Substitutions in a nanobody against a RING-CH-type domain-containing protein

The target was a RING-CH-type domain-containing protein from a Candidatus Rokubacteria bacterium, or possibly one domain of it: MDAELIRAKIRHKLRTGDLPDRHLLVLAIGPGTGKRCNACDREIYPSDVQCQCDLAVGGGVWFHKTCFALWKRVLRG

The starting binder was a nanobody of 122 residues: QVQLQESGGGLVQPGGSLRLSCSASGSIFRIYVMGWYRQALGKQRELVANIYPGVPNYYIDSVKGRFTISRDNAKNMVYLQMNSLKPEDTAVYFCNALASSSPGSVDFDEYWGQGTQVTVSS

Predicted starting complex, target first:
Amino acid sequence: MDAELIRAKIRHKLRTGDLPDRHLLVLAIGPGTGKRCNACDREIYPSDVQCQCDLAVGGGVWFHKTCFALWKRVLRG
Amino acid sequence: QVQLQESGGGLVQPGGSLRLSCSASGSIFRIYVMGWYRQALGKQRELVANIYPGVPNYYIDSVKGRFTISRDNAKNMVYLQMNSLKPEDTAVYFCNALASSSPGSVDFDEYWGQGTQVTVSS
Repeated sequence: MDAELIRAKIRHKLRTGDLPDRHLLVLAIGPGTGKRCNACDREIYPSDVQCQCDLAVGGGVWFHKTCFALWKRVLRG
Repeated sequence: QVQLQESGGGLVQPGGSLRLSCSASGSIFRIYVMGWYRQALGKQRELVANIYPGVPNYYIDSVKGRFTISRDNAKNMVYLQMNSLKPEDTAVYFCNALASSSPGSVDFDEYWGQGTQVTVSS
């Protein structure tokens, strides 16, 4: 998926509250386990690097490593 | 600040072996994952293998059984043993790490080496 499309999805989700608007604790990094990325809405495959964030609300927040980096950039600016 | 330096590339005949090494140095608090990527001429960079703490390593299908990723935590080294090399393995190989340089960080940065050329040719 194109990085510009992913950034647009992230901006939308920040406006609607579907993504956190503050920094998250990275709890674990590993191979994809089939979770849906909260930024791009696509599955995180074993060939991807998966970032697991914030377990406090029971659902967690999951990112591809590249989507995590894009989310951070959108938050800063 | 983390610096990655690859070594061990070269020219080898089909069926031969090479061992790539990557040293990590600098201010390192935590390494979340290290891995090897490769980029052949005119192609996009692709994952080859990742080594993860506490879970099985990941390899792409085309290298399974031929390549082995390993790590020496005491030396901050990661290795890629490449056996039964084929011409299609020809590429620049890059070391990659996701690491934190601070105990207070809730986050990581991505680091890349400069790459080492592997050429498999008769």

Numbering ran sequentially along each chain, without an antibody scheme. The target site comprised strand residues Leu25, Val26, Ile29, Gly30, Pro31, Val49 and Cys51, loop residues Leu24, Pro46, Ser47 and Asp48, and helical residues Lys65, Phe68, Trp71, Lys72 and Leu75. All structures and binding effects came from computation rather than measurement. Each candidate was made from, and compared with, the best binder so far, called the template.

1. The first candidate carried threonine in place of Tyr58, arginine in place of Asn96, tyrosine in place of Leu98 and isoleucine in place of Val106: predicted binding worsened greatly. No reliable complex emerged. In the template, CDR3 residues Asn96 and Leu98 lay beside target Lys65, so arginine may have brought like charges together, although that substitution was not isolated.

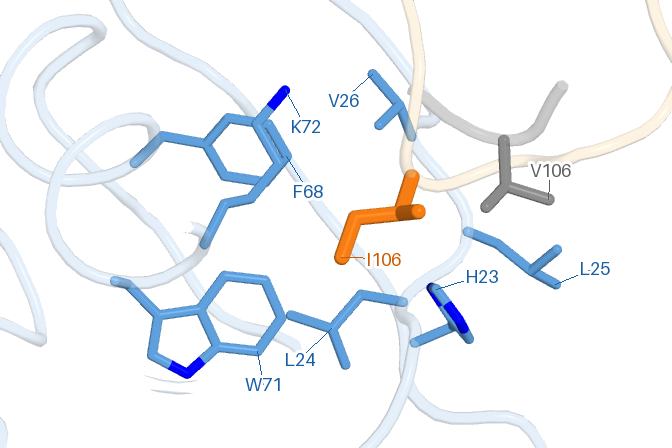
Isoleucine (orange) in place of Val106 (gray), with target residues in blue, including Leu24, Leu25 and Val26. Each close-up shows one of several predicted models, with close polar atoms joined by dashes; the discussion ignores those that don't recur across predictions.

2. With threonine in place of Ser105, the complex was predicted to form about as readily. This CDR3 serine had made no consistent contact, whereas threonine rested against target Leu25. Losses perhaps offset the gain, including binder Val106's hold on that leucine and its backbone hydrogen bond with target Val26. The template was unchanged.

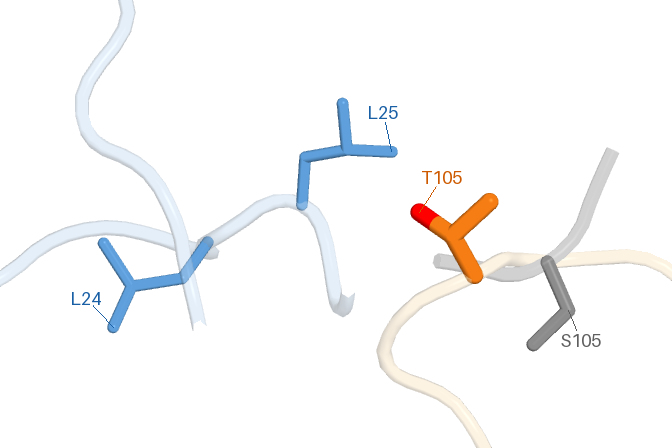
Threonine in place of Ser105, with target Leu24 and Leu25.

3. Given isoleucine in place of Val33, the binder was expected to bind about as strongly. Both CDR1 side chains touched target Ile29, so the extra carbon apparently added little. Binder Tyr52 lost contact with target Ile29, while binder Glu110 gained packing against target Lys65. The substitution was not kept.

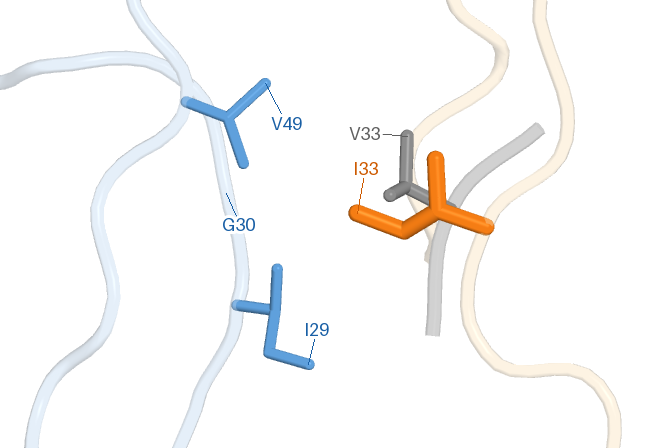
Isoleucine in place of Val33, with target Ile29, Gly30 and Val49.

4. This candidate had phenylalanine in place of Tyr58, glutamate in place of Gly104, asparagine in place of Val106 and tryptophan in place of Asp107; predicted binding was enhanced. In CDR3, Asp107 had touched target Phe68 and formed a salt bridge with target Lys72. Tryptophan spread across target His23, Phe68, Trp71 and Lys72 and hydrogen-bonded to the target backbone at Leu24. A broad ring suited to this aromatic patch was the likeliest, though unproven, cause: binder Phe58 merely kept the old contacts, Glu104 made none consistently, and Asn106 retained only target Leu25. The candidate became the template.

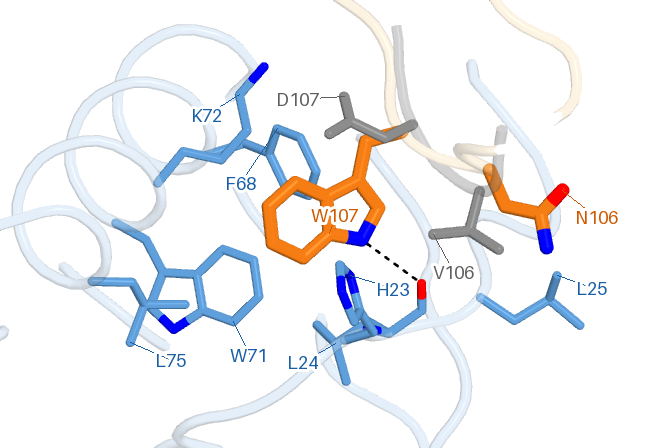
Tryptophan in place of Asp107 and asparagine in place of Val106, with target Leu24, Leu25, Phe68, Trp71 and Lys72.

5. Tryptophan in place of Tyr32, alanine in place of Trp107, isoleucine in place of Phe108 and tyrosine in place of Asp109 were examined together. Predicted binding was diminished. Alanine only grazed target Lys72, isoleucine missed target Cys51 and Lys65, and tyrosine removed Asp109's salt bridge to target Lys72. New contacts, including Trp32 with target Val26 and Tyr109 with target Arg76, apparently could not compensate.

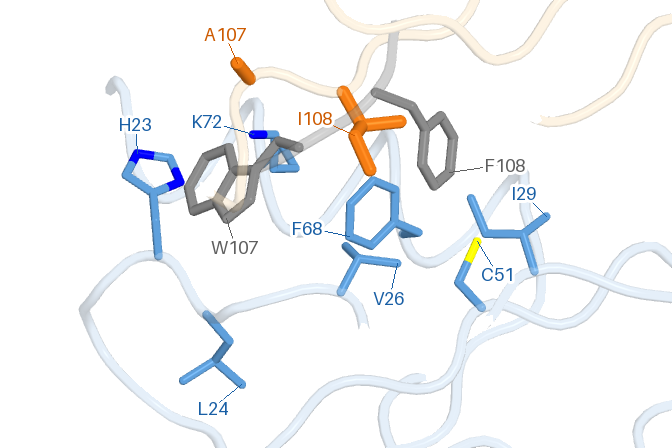
Isoleucine in place of Phe108 and alanine in place of Trp107, with target Val26, Ile29, Cys51, Phe68 and Lys72.

6. The substitutions here were asparagine in place of Tyr32, serine in place of Asn50, tyrosine in place of Phe108 and valine in place of Asp109: computed binding worsened sharply. The binder could not be placed with confidence. Phe108 had nestled against target Ile29, Cys51 and Phe68, nonpolar surroundings that might resist a hydroxyl, and valine could not supply Asp109's charge.

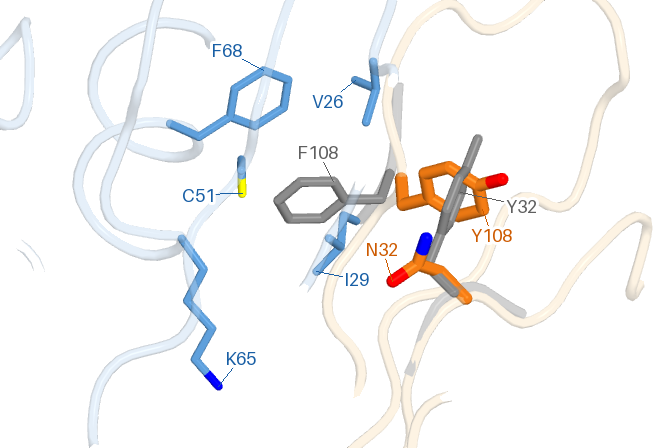
Tyrosine in place of Phe108 and asparagine in place of Tyr32, overlaid on the template's pose, with target Ile29, Cys51 and Phe68.

7. With glutamine in place of Tyr52, leucine in place of Phe58, tryptophan in place of Asn106 and leucine in place of Trp107, the complex was predicted to form far less readily. Its geometry was uncertain. In CDR2, Tyr52 had covered target Ile29, Gly30 and Pro31, and Phe58 target Pro46 and Ser47. Aromatic faces pack well against proline, so losing these rings along with Trp107 was plausibly costly.

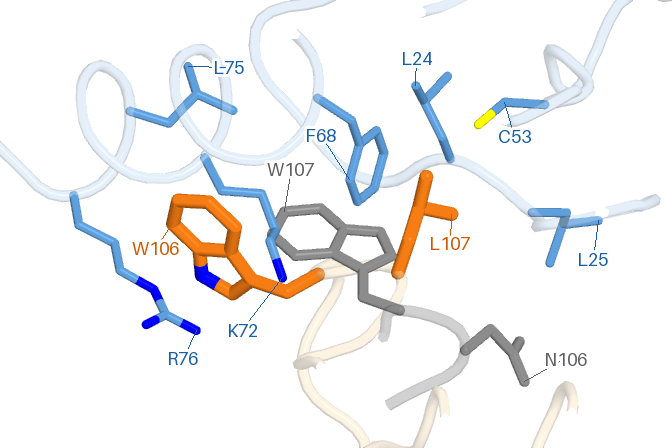
Leucine in place of Trp107 and tryptophan in place of Asn106, with target Leu24, Leu25, Phe68 and Lys72.

8. Given glutamine in place of Tyr52, phenylalanine in place of Leu98, isoleucine in place of Asn106 and tyrosine in place of Asp109, the binder was expected to bind much less strongly. No dependable structure showed why. Losing the ring over target Pro31 and the charge beside target Lys72 could both have contributed.

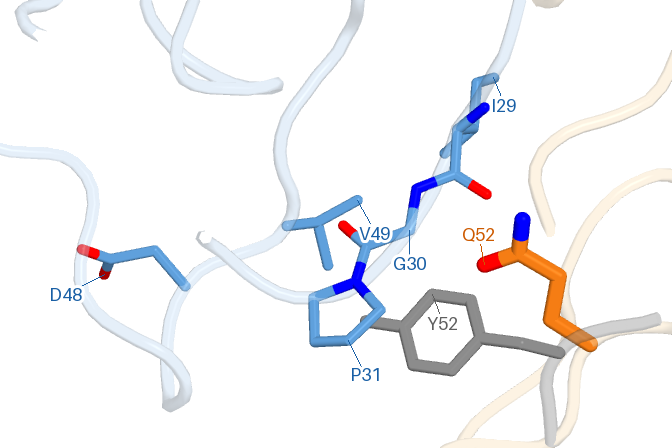
Glutamine in place of Tyr52, overlaid on the template's pose, with target Ile29, Gly30 and Pro31.

9. This candidate had histidine in place of Asn50, isoleucine in place of Tyr52, leucine in place of Phe58 and tyrosine in place of Phe108; predicted binding was greatly diminished. The new contacts could not be assigned. Although hydrophobic, the branched side chains at 52 and 58 may have fitted target Pro31 and Pro46 less well than flat rings, and the hydroxyl at 108 was again suspect.

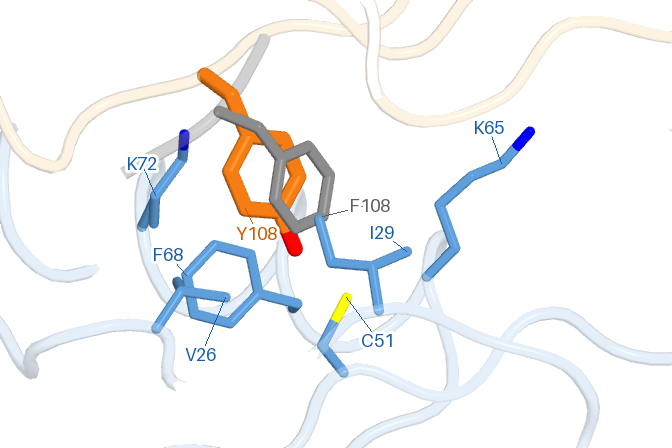
Tyrosine in place of Phe108, with target Ile29, Cys51, Lys65 and Phe68.

10. Here glycine in place of Asp109 was examined. Modelled binding was diminished by it. The salt bridge to target Lys72 vanished, as did binder Trp107's hydrogen bond to target Leu24 and binder Phe108's packing against target Lys65. Aspartate thus seemed both to complement the target's charge and to steady CDR3, which flexible glycine may have loosened.

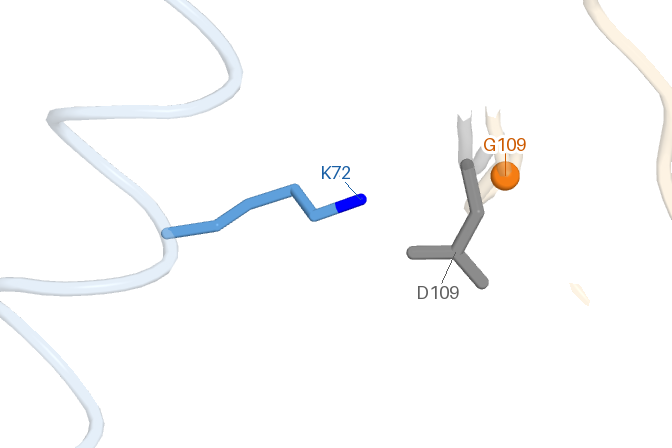
Glycine in place of Asp109, with target Lys72.

11. The changes considered were tyrosine in place of each of Phe58, Asn96 and Trp107, and phenylalanine in place of Asn106: predicted binding worsened greatly, leaving no trustworthy arrangement of the chains. Asn96 had hydrogen-bonded to target Lys65, where a bulky ring may not have fitted, and tyrosine may have covered target Phe68 and Trp71 less fully than Trp107. Tyr58, present at the start, seemed a less likely cause.

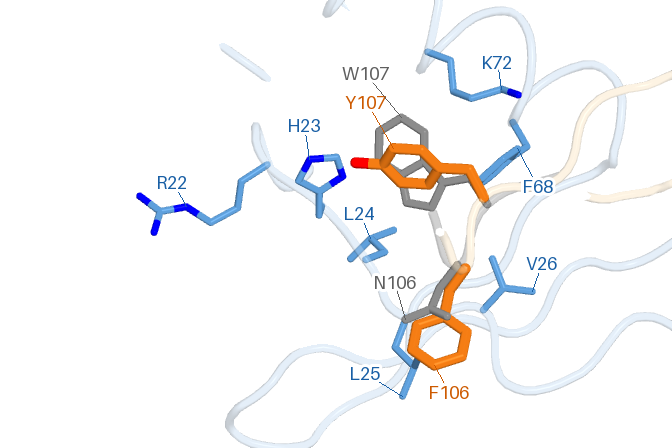
Tyrosine in place of Trp107 and phenylalanine in place of Asn106, overlaid on the template's pose, with target Leu24, Leu25, Phe68 and Lys72.

12. With valine in place of Ala99, the complex was predicted to form more readily. Neither CDR3 residue consistently touched the target, but binder Asn106 gained packing against target Val26. The branched side chain may have shaped the loop favorably, though the contacts did not establish this. The candidate became the template.

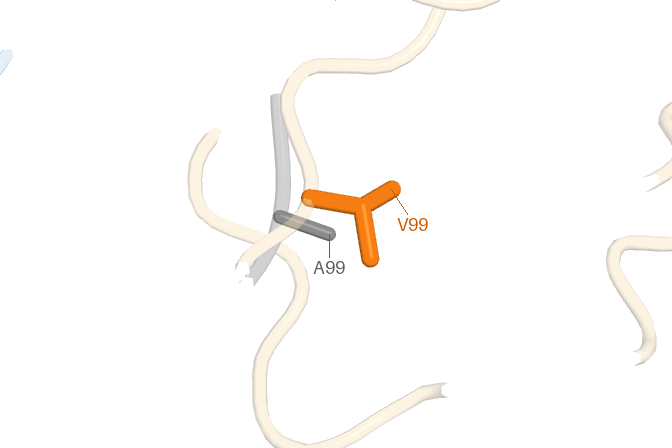
Valine in place of Ala99, with no target residue near enough to draw.

13. Given serine in place of Phe29, phenylalanine in place of both Tyr32 and Tyr52, and aspartate in place of Trp107, the binder was expected to bind far less strongly. The new phenylalanines preserved the tyrosines' contacts, and binder position 29 stayed off the interface. Aspartate paired with target Lys72 but abandoned target Leu24, Phe68 and Trp71, probably a poor exchange. Binder Asn106 also lost a hydrogen bond to target Val26.

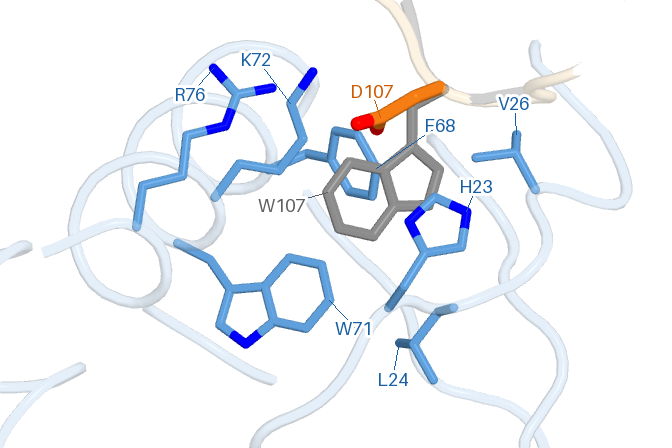
Aspartate in place of Trp107, with target Leu24, Phe68, Trp71 and Lys72.

14. This candidate had valine in place of Asn50, alanine in place of Ser105, isoleucine in place of Asn106 and leucine in place of Phe108; computed binding was greatly diminished. Isoleucine lacked the amide that had bonded to the target backbone at Val26, and leucine lost target Ile29, Cys51 and Lys65. Binder Trp107 also parted from target Leu24, Phe68 and Trp71, suggesting a loop shift that outweighed Val50's closer contact with target Val49.

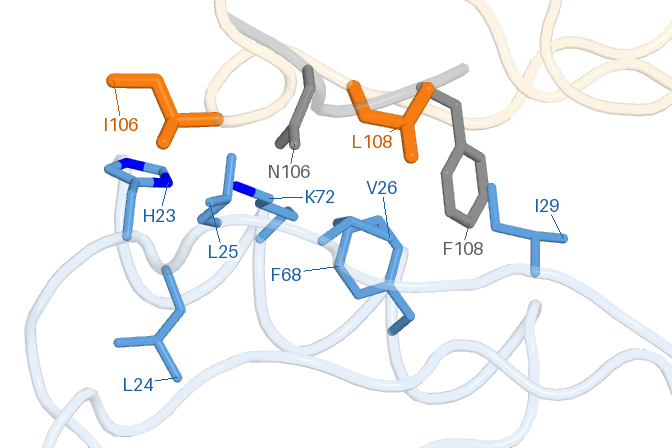
Leucine in place of Phe108 and isoleucine in place of Asn106, with target His23, Val26, Ile29 and Phe68.

15. Here serine in place of Phe29 was examined alone. Predicted binding was diminished by it. The contacts offered no explanation, since neither residue steadily engaged the target. Phenylalanine may have supported the fold of CDR1, and its loss could also have contributed in candidate 13.

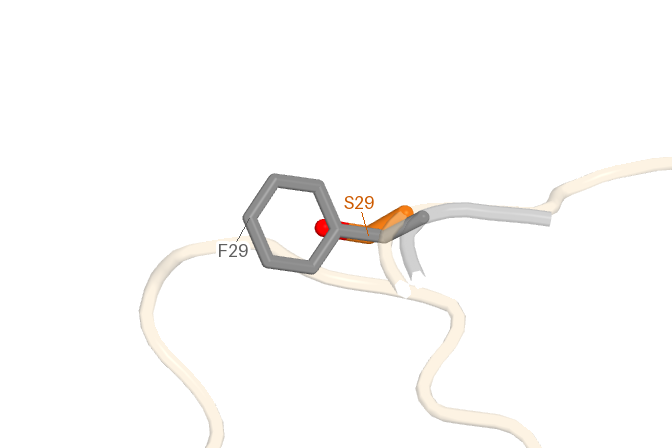
Serine in place of Phe29, with no target residue near enough to draw.

16. The substitutions here were serine in place of Arg30, phenylalanine in place of Tyr32, aspartate in place of Ser102 and threonine in place of Ser105: predicted binding improved. Thr105 took over target Leu25 from binder Asn106 and paired backbone to backbone with target Val26. Phe32 stayed on target Ile29. Binder positions 30 and 102 had no lasting contacts, although the shift toward negative charge might have suited the site's lysines. Threonine alone had made little difference on an earlier template, so credit remained uncertain. The candidate became the template.

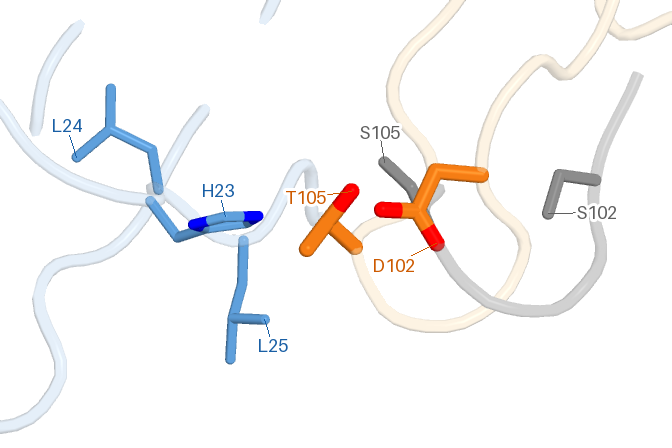
Threonine in place of Ser105 and aspartate in place of Ser102, with target His23, Leu24 and Leu25.

17. With histidine in place of Tyr52, the complex was predicted to form far less readily and could not be modelled reliably. Tyrosine had lain across target Ile29, Gly30, Pro31 and Val49. The smaller, more polar imidazole presumably covered this nonpolar surface poorly, so aromatic character alone seemed insufficient.

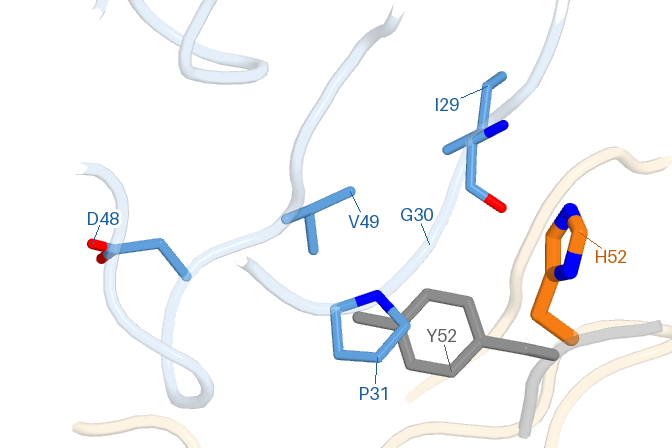
Histidine in place of Tyr52, overlaid on the template's pose, with target Ile29, Gly30, Pro31 and Val49.

18. Given serine in place of Phe29, leucine in place of Gly54, and aspartate in place of both Trp107 and Glu110, the binder was expected to bind less strongly. Asp107 again traded target Leu24, Phe68 and Trp71 for a salt bridge with target Lys72, while binder Asp109 lost its own. Asp110 remained paired with target Lys65. Leu54 found no steady partner, though binder Val55 reached target Pro31. Losing Trp107 and Phe29 probably explained the decline.

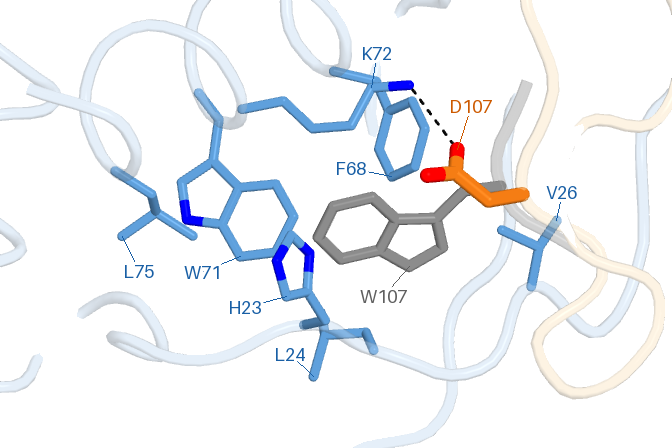
Aspartate in place of Trp107, with target Leu24, Phe68, Trp71, Lys72 and Leu75.

The best design was candidate 16, which also inherited the substitutions of candidates 4 and 12. Its interface was modelled with confidence, and its predicted binding was far better than at the start.

Its sequence was: QVQLQESGGGLVQPGGSLRLSCSASGSIFSIFVMGWYRQALGKQRELVANIYPGVPNFYIDSVKGRFTISRDNAKNMVYLQMNSLKPEDTAVYFCNALVSSDPETNWFDEYWGQGTQVTVSS

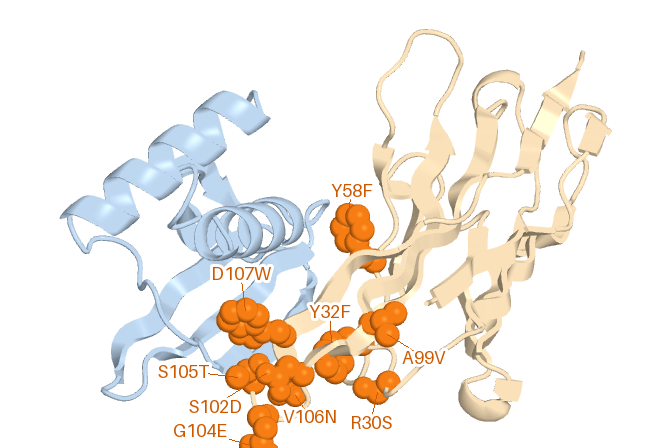
The whole final complex, with the target pale blue, the binder pale orange and side chains differing from the start as orange spheres.

The predictions favored an interface carried by large aromatic side chains: tryptophan at binder position 107 against target Phe68, Trp71 and Lys72, phenylalanine at 108 against target Ile29, Cys51 and Phe68, and tyrosine at 52 over target Gly30 and Pro31. At binder positions 32 and 58, phenylalanine kept the contacts of tyrosine.

Around these rings, they favored polar partners. Binder Thr105 and Asn106 hydrogen-bonded to the target backbone at Val26, binder Asp109 paired with target Lys72, and binder Tyr37, Asn96 and Glu110 engaged target Lys65. Away from direct contact, the binder fared better with valine than alanine at 99, and with phenylalanine than serine at 29.

The predictions also argued directly against histidine at 52 and glycine at 109. Less directly, because the substitutions came in groups, they argued against replacing Phe108, putting a hydrophobic residue in place of Asn106, or exchanging Trp107 for a smaller side chain, even one that offered a salt bridge.